Reading mutations in a minibinder against deoxyhypusine hydroxylase

This site on deoxyhypusine hydroxylase from Digenea mixes aromatic and aliphatic side chains with charged groups and exposed loop backbone. A binder must cover the oily surfaces without stranding polar groups that would otherwise bond to water. Every structure and binding outcome here is computed, not measured.

Target sequence: MMPTSGPMSKLPVPEVTLREWAQCLMNPEASLVGRSRALWGLRHAGEKLAISLLGEFLRVTEPSPVADTLLQHEAAYCLGQRGDPEAVPLLITVMRDSKHHPVVRHEAAEALAALCGAPGVDMDQVQGELEKFANGKVVELAETCQVGLRRIEWLRSSHGDVPESDIGTQFFPFTIDPAPPMNQSTPTGSDGQQLHDIMMDPKQNLFTRYQALFSLRDRILRAKLQQDSDDLERSAQFLAKGLQAPGSDLLRHEVAFVLGQLALTETVPHLVECVRDSSAHAMVRHEAFEALGAVIGQSETDASNAKNPCLKLAREELQEGLKDPEPLVRESCVLALDIADYVSSSDQFQYAFVPS

Starting binder, 80 residues: MYVPTYVAQVLFVAPAIIAEPDDPDKDKYLKSAIKKVEKLIDNMELVGDPSFKKLIKNLRKSKKKLKKALKEYRERVAAQ

In silico complex, binder last:
């Protein structure tokens, strides 16, 4: 049986190391890369102290120089993926606090919904909290709460009709998806064009659009394993066009996240179009830049890609994004370039040392 | 930001453990990291995606470094 999220995704870490990571994360004079690496160290630590230390960082708000939207949204994401029920009160506090950036609040709401799949979490409490914001005027948060409420409903149904993704769990065993795929035994669930049409339809329920999105992801993964390059290419195009999906920037950002998971060079033109659209919501653009970084890092591990013009273009876009007026975008480009160099490096141990 | 779980979980933590002073529980920490790297490699090989070949090779190099660190730690403790 493949591991799921929770305790098996974590390692024992000395307390002195946890506290050094927290000190770095809480230090506004430390480099962004160093703070991010410290955050990810705390994400993977098994000790409950790590939850408290991430929480200390998450509770900071502007005007403190410690506060950082990108890092705090990552901390909220990490708490959701850790699967620790002790994080629930902290994430509720973050979601409620209007002093936090909407991107951080949305991520706290998503993390609460993710935690509902973990043992020991009070789903009724989380449901009640998500309901308070599901129809509010902060759109990122409202839509996240709507998707999360449908996830809770799906979890309570025991998954009998729509099981969790088997192939998605095989490829990404420590990532919790916000929605399951559609039942692939149905005509709709097995047809890439119909899945695309649902994902792109703003009249469809947002959770259903998410199910179509993850169905397309799973179709791409199956095509990879079956070495079906035509279905891989066609399905990648169906999914990547979701970067332009109408009616929800939250959906668009989720497409970008999944394209980062897949890390396929054939999606680079769509990602480049997305990041060049300066009118697109920052949550979409920052995620698309991170997906470009993931594509570069994964693709450059294969020497045959060394001169691929799509990879050169992707690096050029990341370099341009370092100058973007939006801090969320600039910082994503800094981190995406660092991670791309790490993933492609022959000495991956250097990544884990936190630079001062 | 999404960091691929199969790459990040062990490789973020393990070198920090190696770099720490002589913690009396360091044997436990290193063994746990080695076991996780082995499990990660086994899972990636089971999936069978050819794009994982270089990543698996790098993970094997990381496992070798962890085993060397464990051996050195045990030798140092035995000399005390």
């Amino acid at each position: 049986m493949m591991p799921t999220s929770g305790p098996m995704s974590k390692l024992p870490v000395p307390e002195v190391t946890l506290r050094e990571w927290a000190q770095c994360l809480m230090n506004p004079e430390a480099s962004l890369v160093g703070r991010s690496r410290a955050l990810w160290g705390l994400r993977h630590a098994g000790e409950k102290l790590a939850i408290s230390l991430l929480g200390e960082f998450l509770r900071v708000t502007e005007p403190s120089p410690v506060a950082d939207t990108l890092l705090q949204h990552e901390a909220a994401y990490c708490l959701g993926q850790r699967g620790d029920p002790e994080a629930v009160p902290l994430l509720i506090t973050v979601m409620r606090d209007s002093k936090h950036h909407p991107v951080v609040r949305h991520e706290a709401a998503e993390a609460l919904a993710a935690l509902c799949g973990a043992p020991g979490v009070d789903m009724d409490q989380v449901q009640g909290e998500l309901e308070k914001f599901a129809n509010g005027k902060v759109v990122e948060l409202a839509e996240t709460c709507q998707v999360g409420l449908r996830r809770i409903e799906w979890l309570r149904s025991s998954h009998g009709d729509v099981p969790e993704s088997d192939i998605g769990t095989q490829f990404f065993p420590f990532t919790i998806d916000p929605a399951p795929p559609m039942n692939q035994s149905t005509p709709t669930g097995s047809d890439g064009q119909q899945l695309h049409d649902i994902m792109m339809d703003p009249k469809q329920n947002l959770f259903t659009r998410y199910q179509a999105l993850f169905s397309l992801r799973d179709r791409i993964l199956r095509a990879k394993l079956q070495q079906d390059s035509d279905d891989l290419e066609r399905s990648a195009q169906f999914l990547a066009k979701g970067l332009q999906a109408p009616g929800s920037d939250l959906l668009r950002h989720e497409v970008a996240f999944v394209l980062g998971q897949l890390a396929l060079t054939e999606t680079v033109p769509h990602l480049v179009e997305c990041v060049r659209d300066s009118s697109a919501h920052a949550m979409v653009r920052h995620e698309a830049f991170e997906a470009l970084g993931a594509v570069i890092g994964q693709s450059e591990t294969d020497a045959s890609n060394a001169k691929n013009p799509c990879l050169k273009l992707a690096r050029e876009e990341l370099q341009e994004g370092l100058k973007d007026p939006e801090p969320l975008v600039r910082e994503s480009c800094v981190l995406a370039l660092d991670i791309a160099d790490y993933v492609s490096s022959s000495d991956q141990f250097q990544y884990a040392f936190v630079p001062s | 930001m999404y960091v691929p779980t199969y790459v990040a979980q062990v490789l973020f933590v393990a070198p920090a453990i190696i770099a720490e002073p002589d913690d009396p529980d360091k044997d436990k920490y290193l063994k746990s990291a080695i076991k996780k790297v082995e499990k990660l490699i086994d899972n990636m090989e089971l999936v069978g995606d050819p794009s994982f070949k270089k990543l698996i090779k790098n993970l094997r190099k990381s496992k070798k470094k962890l085993k060397k660190a464990l051996k050195e730690y045990r030798e140092r403790v035995a000399a005390q």

Each candidate mutates the running best, initially the starting binder.

Problem 1. Binder V3, in helix 1, rests against target W40. What does V3I do?

Solution. Predicted binding is about the same, so valine stays. Isoleucine keeps target W40 and also reaches I339, but the extra carbon apparently adds little.

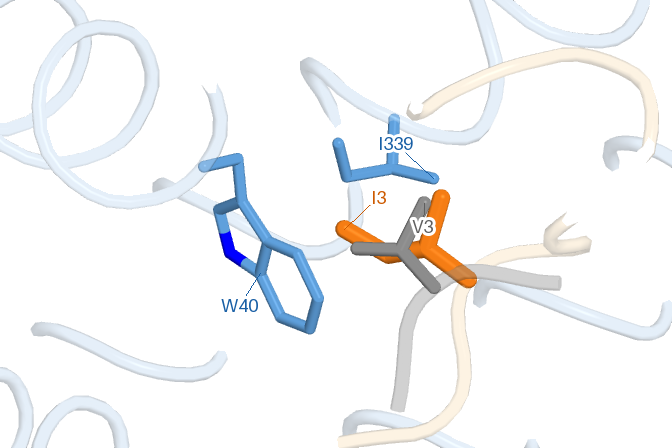
V3I, with the old side chain gray, the new one orange, and target W40 and I339 blue. Each close-up shows one of several predicted models, with close polar atoms joined by dashes; the text goes by what most predictions agree on, which may be fewer bonds.

Problem 2. Binder K28, in helix 2, only grazes target P12. How does K28Y fare?

Solution. Predicted binding is stronger, and this candidate becomes the running best. Tyrosine lies against target P12, and the favorable pairing of an aromatic face with a proline ring is the likely reason. Elsewhere, binder F12 gains target Y342, while binder S51 and N58 lose hydrogen bonds.

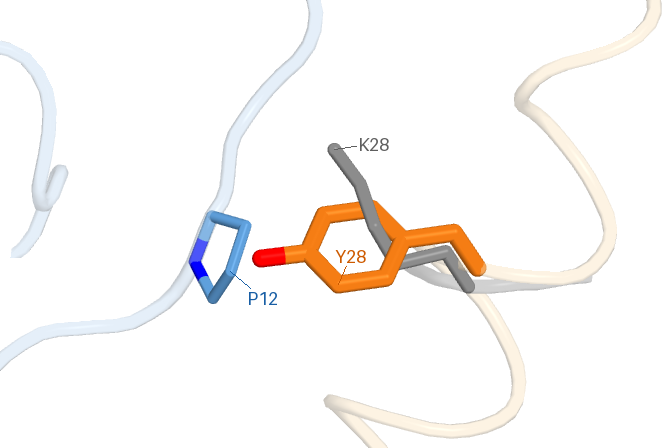
K28Y beside target P12.

Problem 3. In helix 1, binder P4 contacts target V343, and binder P15 contacts target F349, A352 and F353. What follows from P4A with P15N?

Solution. The pair makes predicted binding far stronger, and both mutations are carried forward. Alanine only brushes the target, while asparagine hydrogen-bonds to the backbone of target Q350. The binder shifts: its M1 trades a backbone hydrogen bond with target E74 for bonds with Y77 and T175, and its V3 gains target F172. Proline lacks a backbone amide hydrogen and restricts helix geometry, so removing it may let helix 1 settle better. Neither mutation can be credited alone.

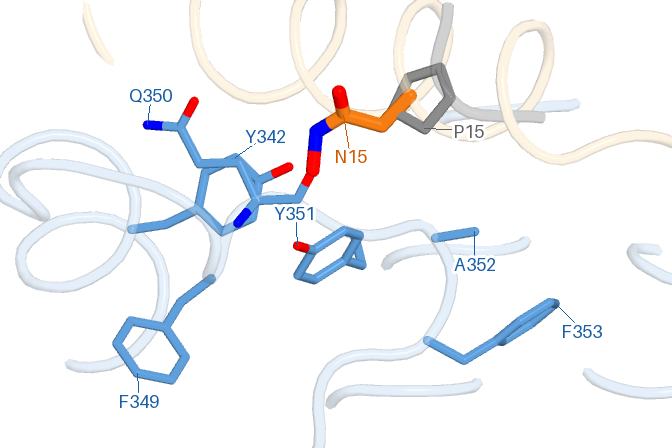
P15N with target Y342 and F349 through F353.

Problem 4. In helix 2, binder S32 touches target P12, and binder K39 skims target G6 and P7. What happens with S32F and K39Y?

Solution. Predicted binding hardly moves, and neither is kept. Phenylalanine meets target P12, and tyrosine covers target G6 and P7. Contacts elsewhere are both gained and lost, perhaps cancelling out.

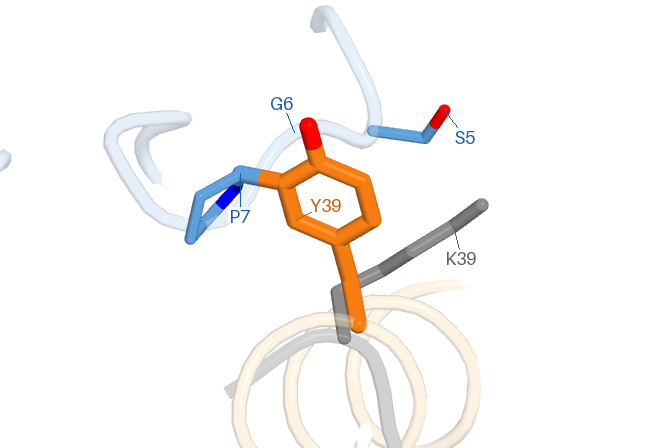
K39Y with target S5, G6 and P7.

Problem 5. In helix 3 of the running best, S51 hydrogen-bonds to target Q298, and binder N58 to the backbone of target V343. How does S51A with N58S compare?

Solution. It is level in predicted binding and is not adopted. Both bonds disappear, though the alanine backbone bonds to target E300. Either that compensates or the original bonds contribute little.

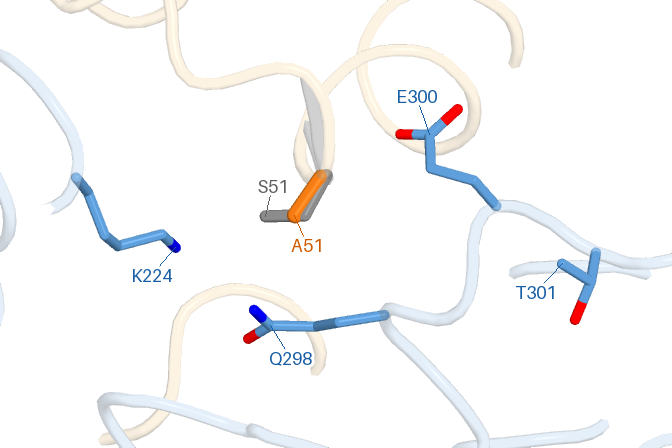
S51A among target K224, Q298, E300 and T301.

Problem 6. Binder F12, in helix 1, contacts target W21, R37, W40, Y351 and A352. Binder Y29, in helix 2, lies along target P12, V13 and P14. What do F12K and Y29H do?

Solution. Predicted binding is weaker, so the running best stands. Histidine retains the tyrosine's partners, but lysine keeps only target R37 and W40. Putting a positive charge in an aromatic pocket, beside an arginine, is the likelier cause, although the mutations are not tested separately.

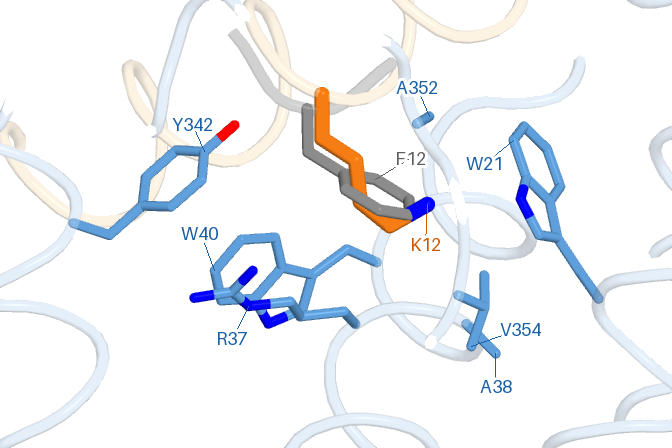
F12K with target W21, R37, W40, Y342 and A352.

Problem 7. Binder K35, in helix 2, has no consistent target contact. What is the effect of K35E?

Solution. The charge reversal leaves predicted binding essentially unchanged and is dropped. Glutamate finds no lasting partner either, which suggests that the position faces solvent.

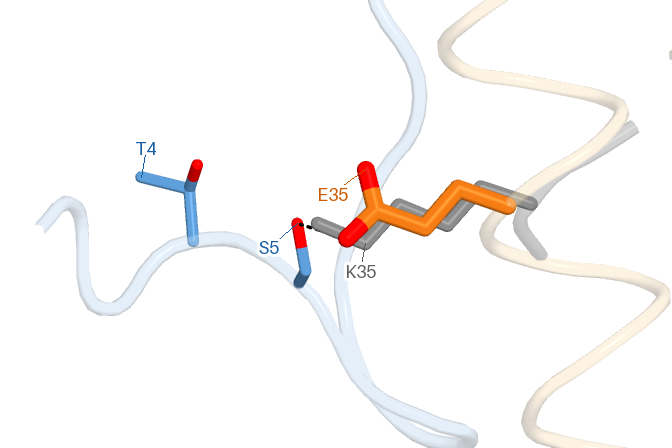
K35E with target T4 and S5.

Problem 8. Binder K39 makes glancing contact with target G6 and P7. How does K39R fare?

Solution. Similar binding is predicted, and lysine remains. Arginine lies against target S5 and G6, but this stretch near the chain's end may be too flexible to reward closer contact.

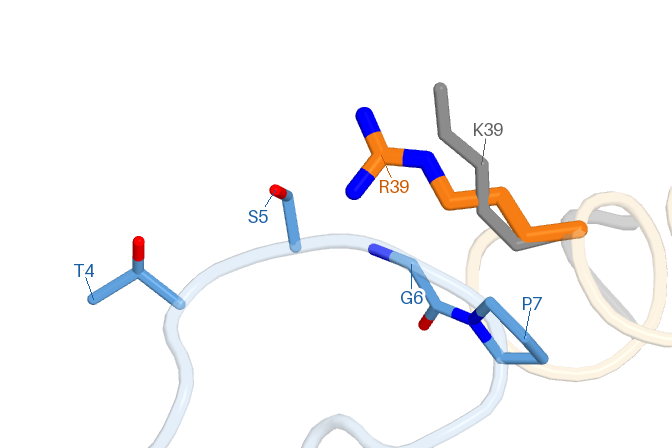
K39R alongside target T4, S5, G6 and P7.

Problem 9. Binder K54, in helix 3, touches target T301 and hydrogen-bonds to the backbone of target S344. What does K54S do?

Solution. Predicted binding holds steady, and the mutation is set aside. Serine hydrogen-bonds to target T301 instead, plausibly an even exchange of polar contacts.

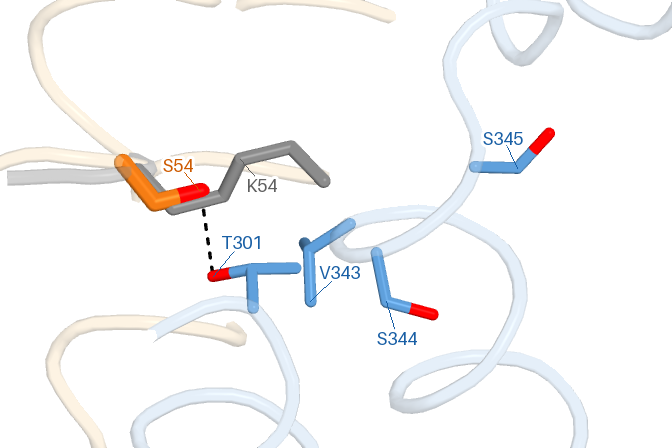
K54S with target T301, V343, S344 and S345.

Problem 10. Binder Y6, in helix 1, hydrogen-bonds to the backbone of target P7 and sits against target M8, H44 and F174. What comes of Y6W?

Solution. No clear difference in binding is predicted, so tyrosine stays. Tryptophan loses the hydrogen bond, keeps the other partners and adds target R43. Either aromatic ring seems able to fill this space.

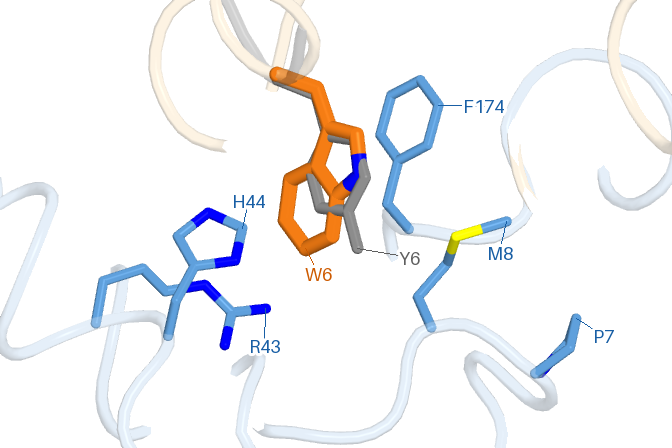
Y6W among target P7, M8, R43, H44 and F174.

Problem 11. In helix 1, binder L11 lightly touches target Y342, and binder N15 bonds to the backbone of target Q350. How does L11F with N15E compare?

Solution. The candidate roughly ties in predicted binding and is not retained. Phenylalanine reaches target V343 and F349, while glutamate contacts target F349 and gives up the hydrogen bond. A gain may offset a loss, or both may be minor.

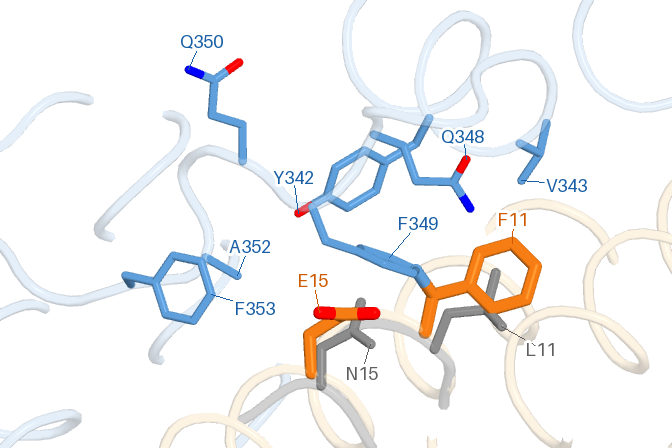
L11F and N15E with target Y342, V343, F349 and Q350.

Problem 12. Binder L40, in helix 2, is just within reach of target P7. What happens with L40Y?

Solution. Predicted binding is much as before, and leucine stays. Tyrosine meets target F174, and other contacts form, while binder F12 loses target A352. The contacts do not explain why there is no net gain.

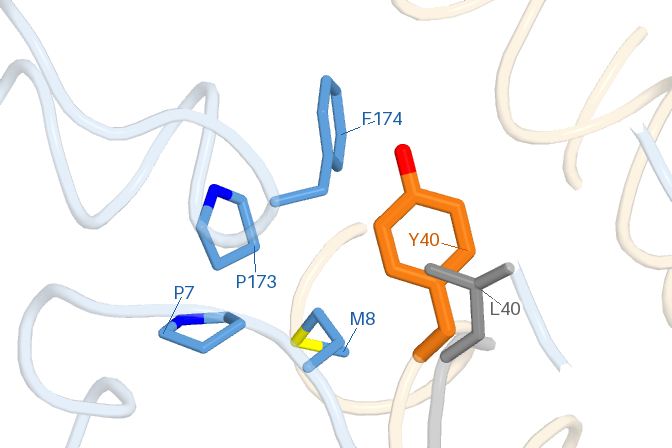
L40Y with target P7, M8, P173 and F174.

Problem 13. Binder N15 contacts target Q350 and hydrogen-bonds to its backbone. What does N15D do alone?

Solution. Binding is predicted to be comparable, and asparagine is retained. Aspartate loses the bond and only skirts target Y342, Q348 and F349. The bond therefore looks dispensable, suggesting that the gain in candidate 3 owes more to removing one or both prolines.

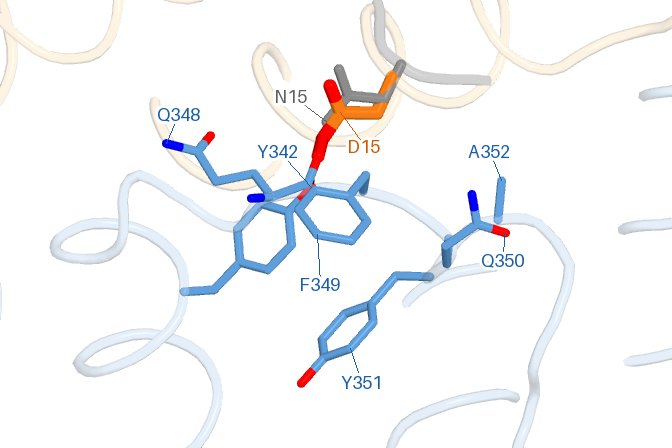
N15D with target Y342, Q348, F349 and Q350.

Problem 14. Binder D49, in a loop, touches target F171 and forms a salt bridge with target K224. Binder S51 hydrogen-bonds to target Q298. What follows from D49E with S51T?

Solution. Predicted binding stays about level, leaving the running best in place. The salt bridge and hydrogen bond both survive, though the contact with target F171 goes. These conservative mutations probably preserve the relevant chemistry.

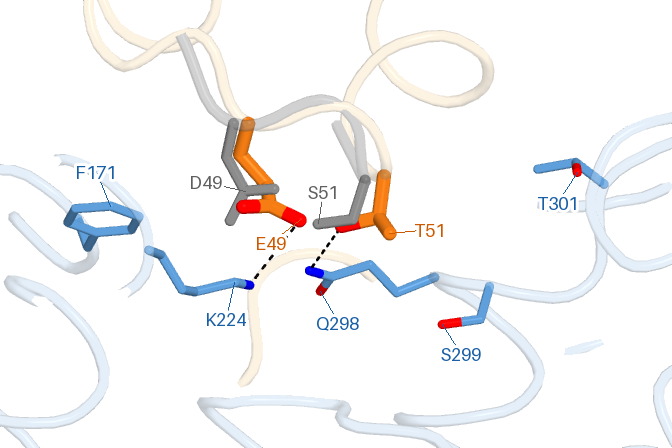
D49E and S51T with target F171, K224 and Q298.

The best design overall is candidate 3, carrying P4A, P15N and K28Y. Its predicted binding is far stronger than the starting binder's, and its interface is modelled with confidence.

Final sequence: MYVATYVAQVLFVANAIIAEPDDPDKDYYLKSAIKKVEKLIDNMELVGDPSFKKLIKNLRKSKKKLKKALKEYRERVAAQ

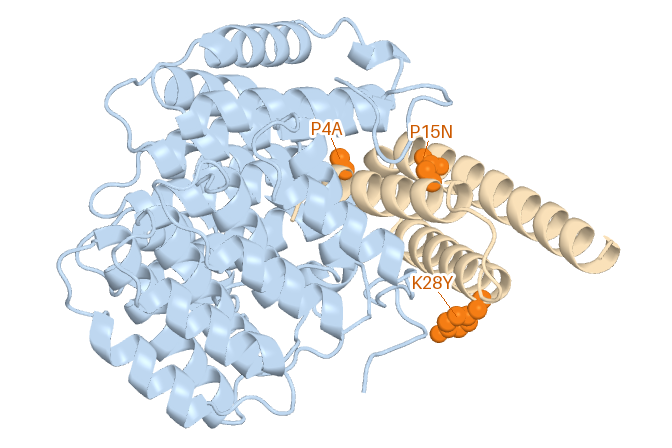
The final complex, with the target pale blue, the binder pale orange, and P4A, P15N and K28Y as orange spheres.

The predictions favor a helix 1 without the prolines at binder positions 4 and 15, replaced here only as a pair. Alanine serves at 4, and asparagine or aspartate at 15. They also favor tyrosine at binder position 28, against target P12. Binder F12, in the pocket around target W21 and W40, and binder Y29, along target P12 to P14, are best kept, since replacing them together with lysine and histidine weakens predicted binding. Binder position 6 accepts tyrosine or tryptophan against target H44 and F174.

Binder M1, Y2, Q9 and V13 also carry the modelled interface, though no candidate varies them, and either acidic residue at binder position 49 pairs with target K224. The predictions give little reason to add bulk at binder positions 3, 11, 32, 39 or 40, or to rearrange the polar contacts of helix 3. They favor keeping the aromatic contacts intact and, most likely, keeping positive charge out of the pocket that binder F12 fills.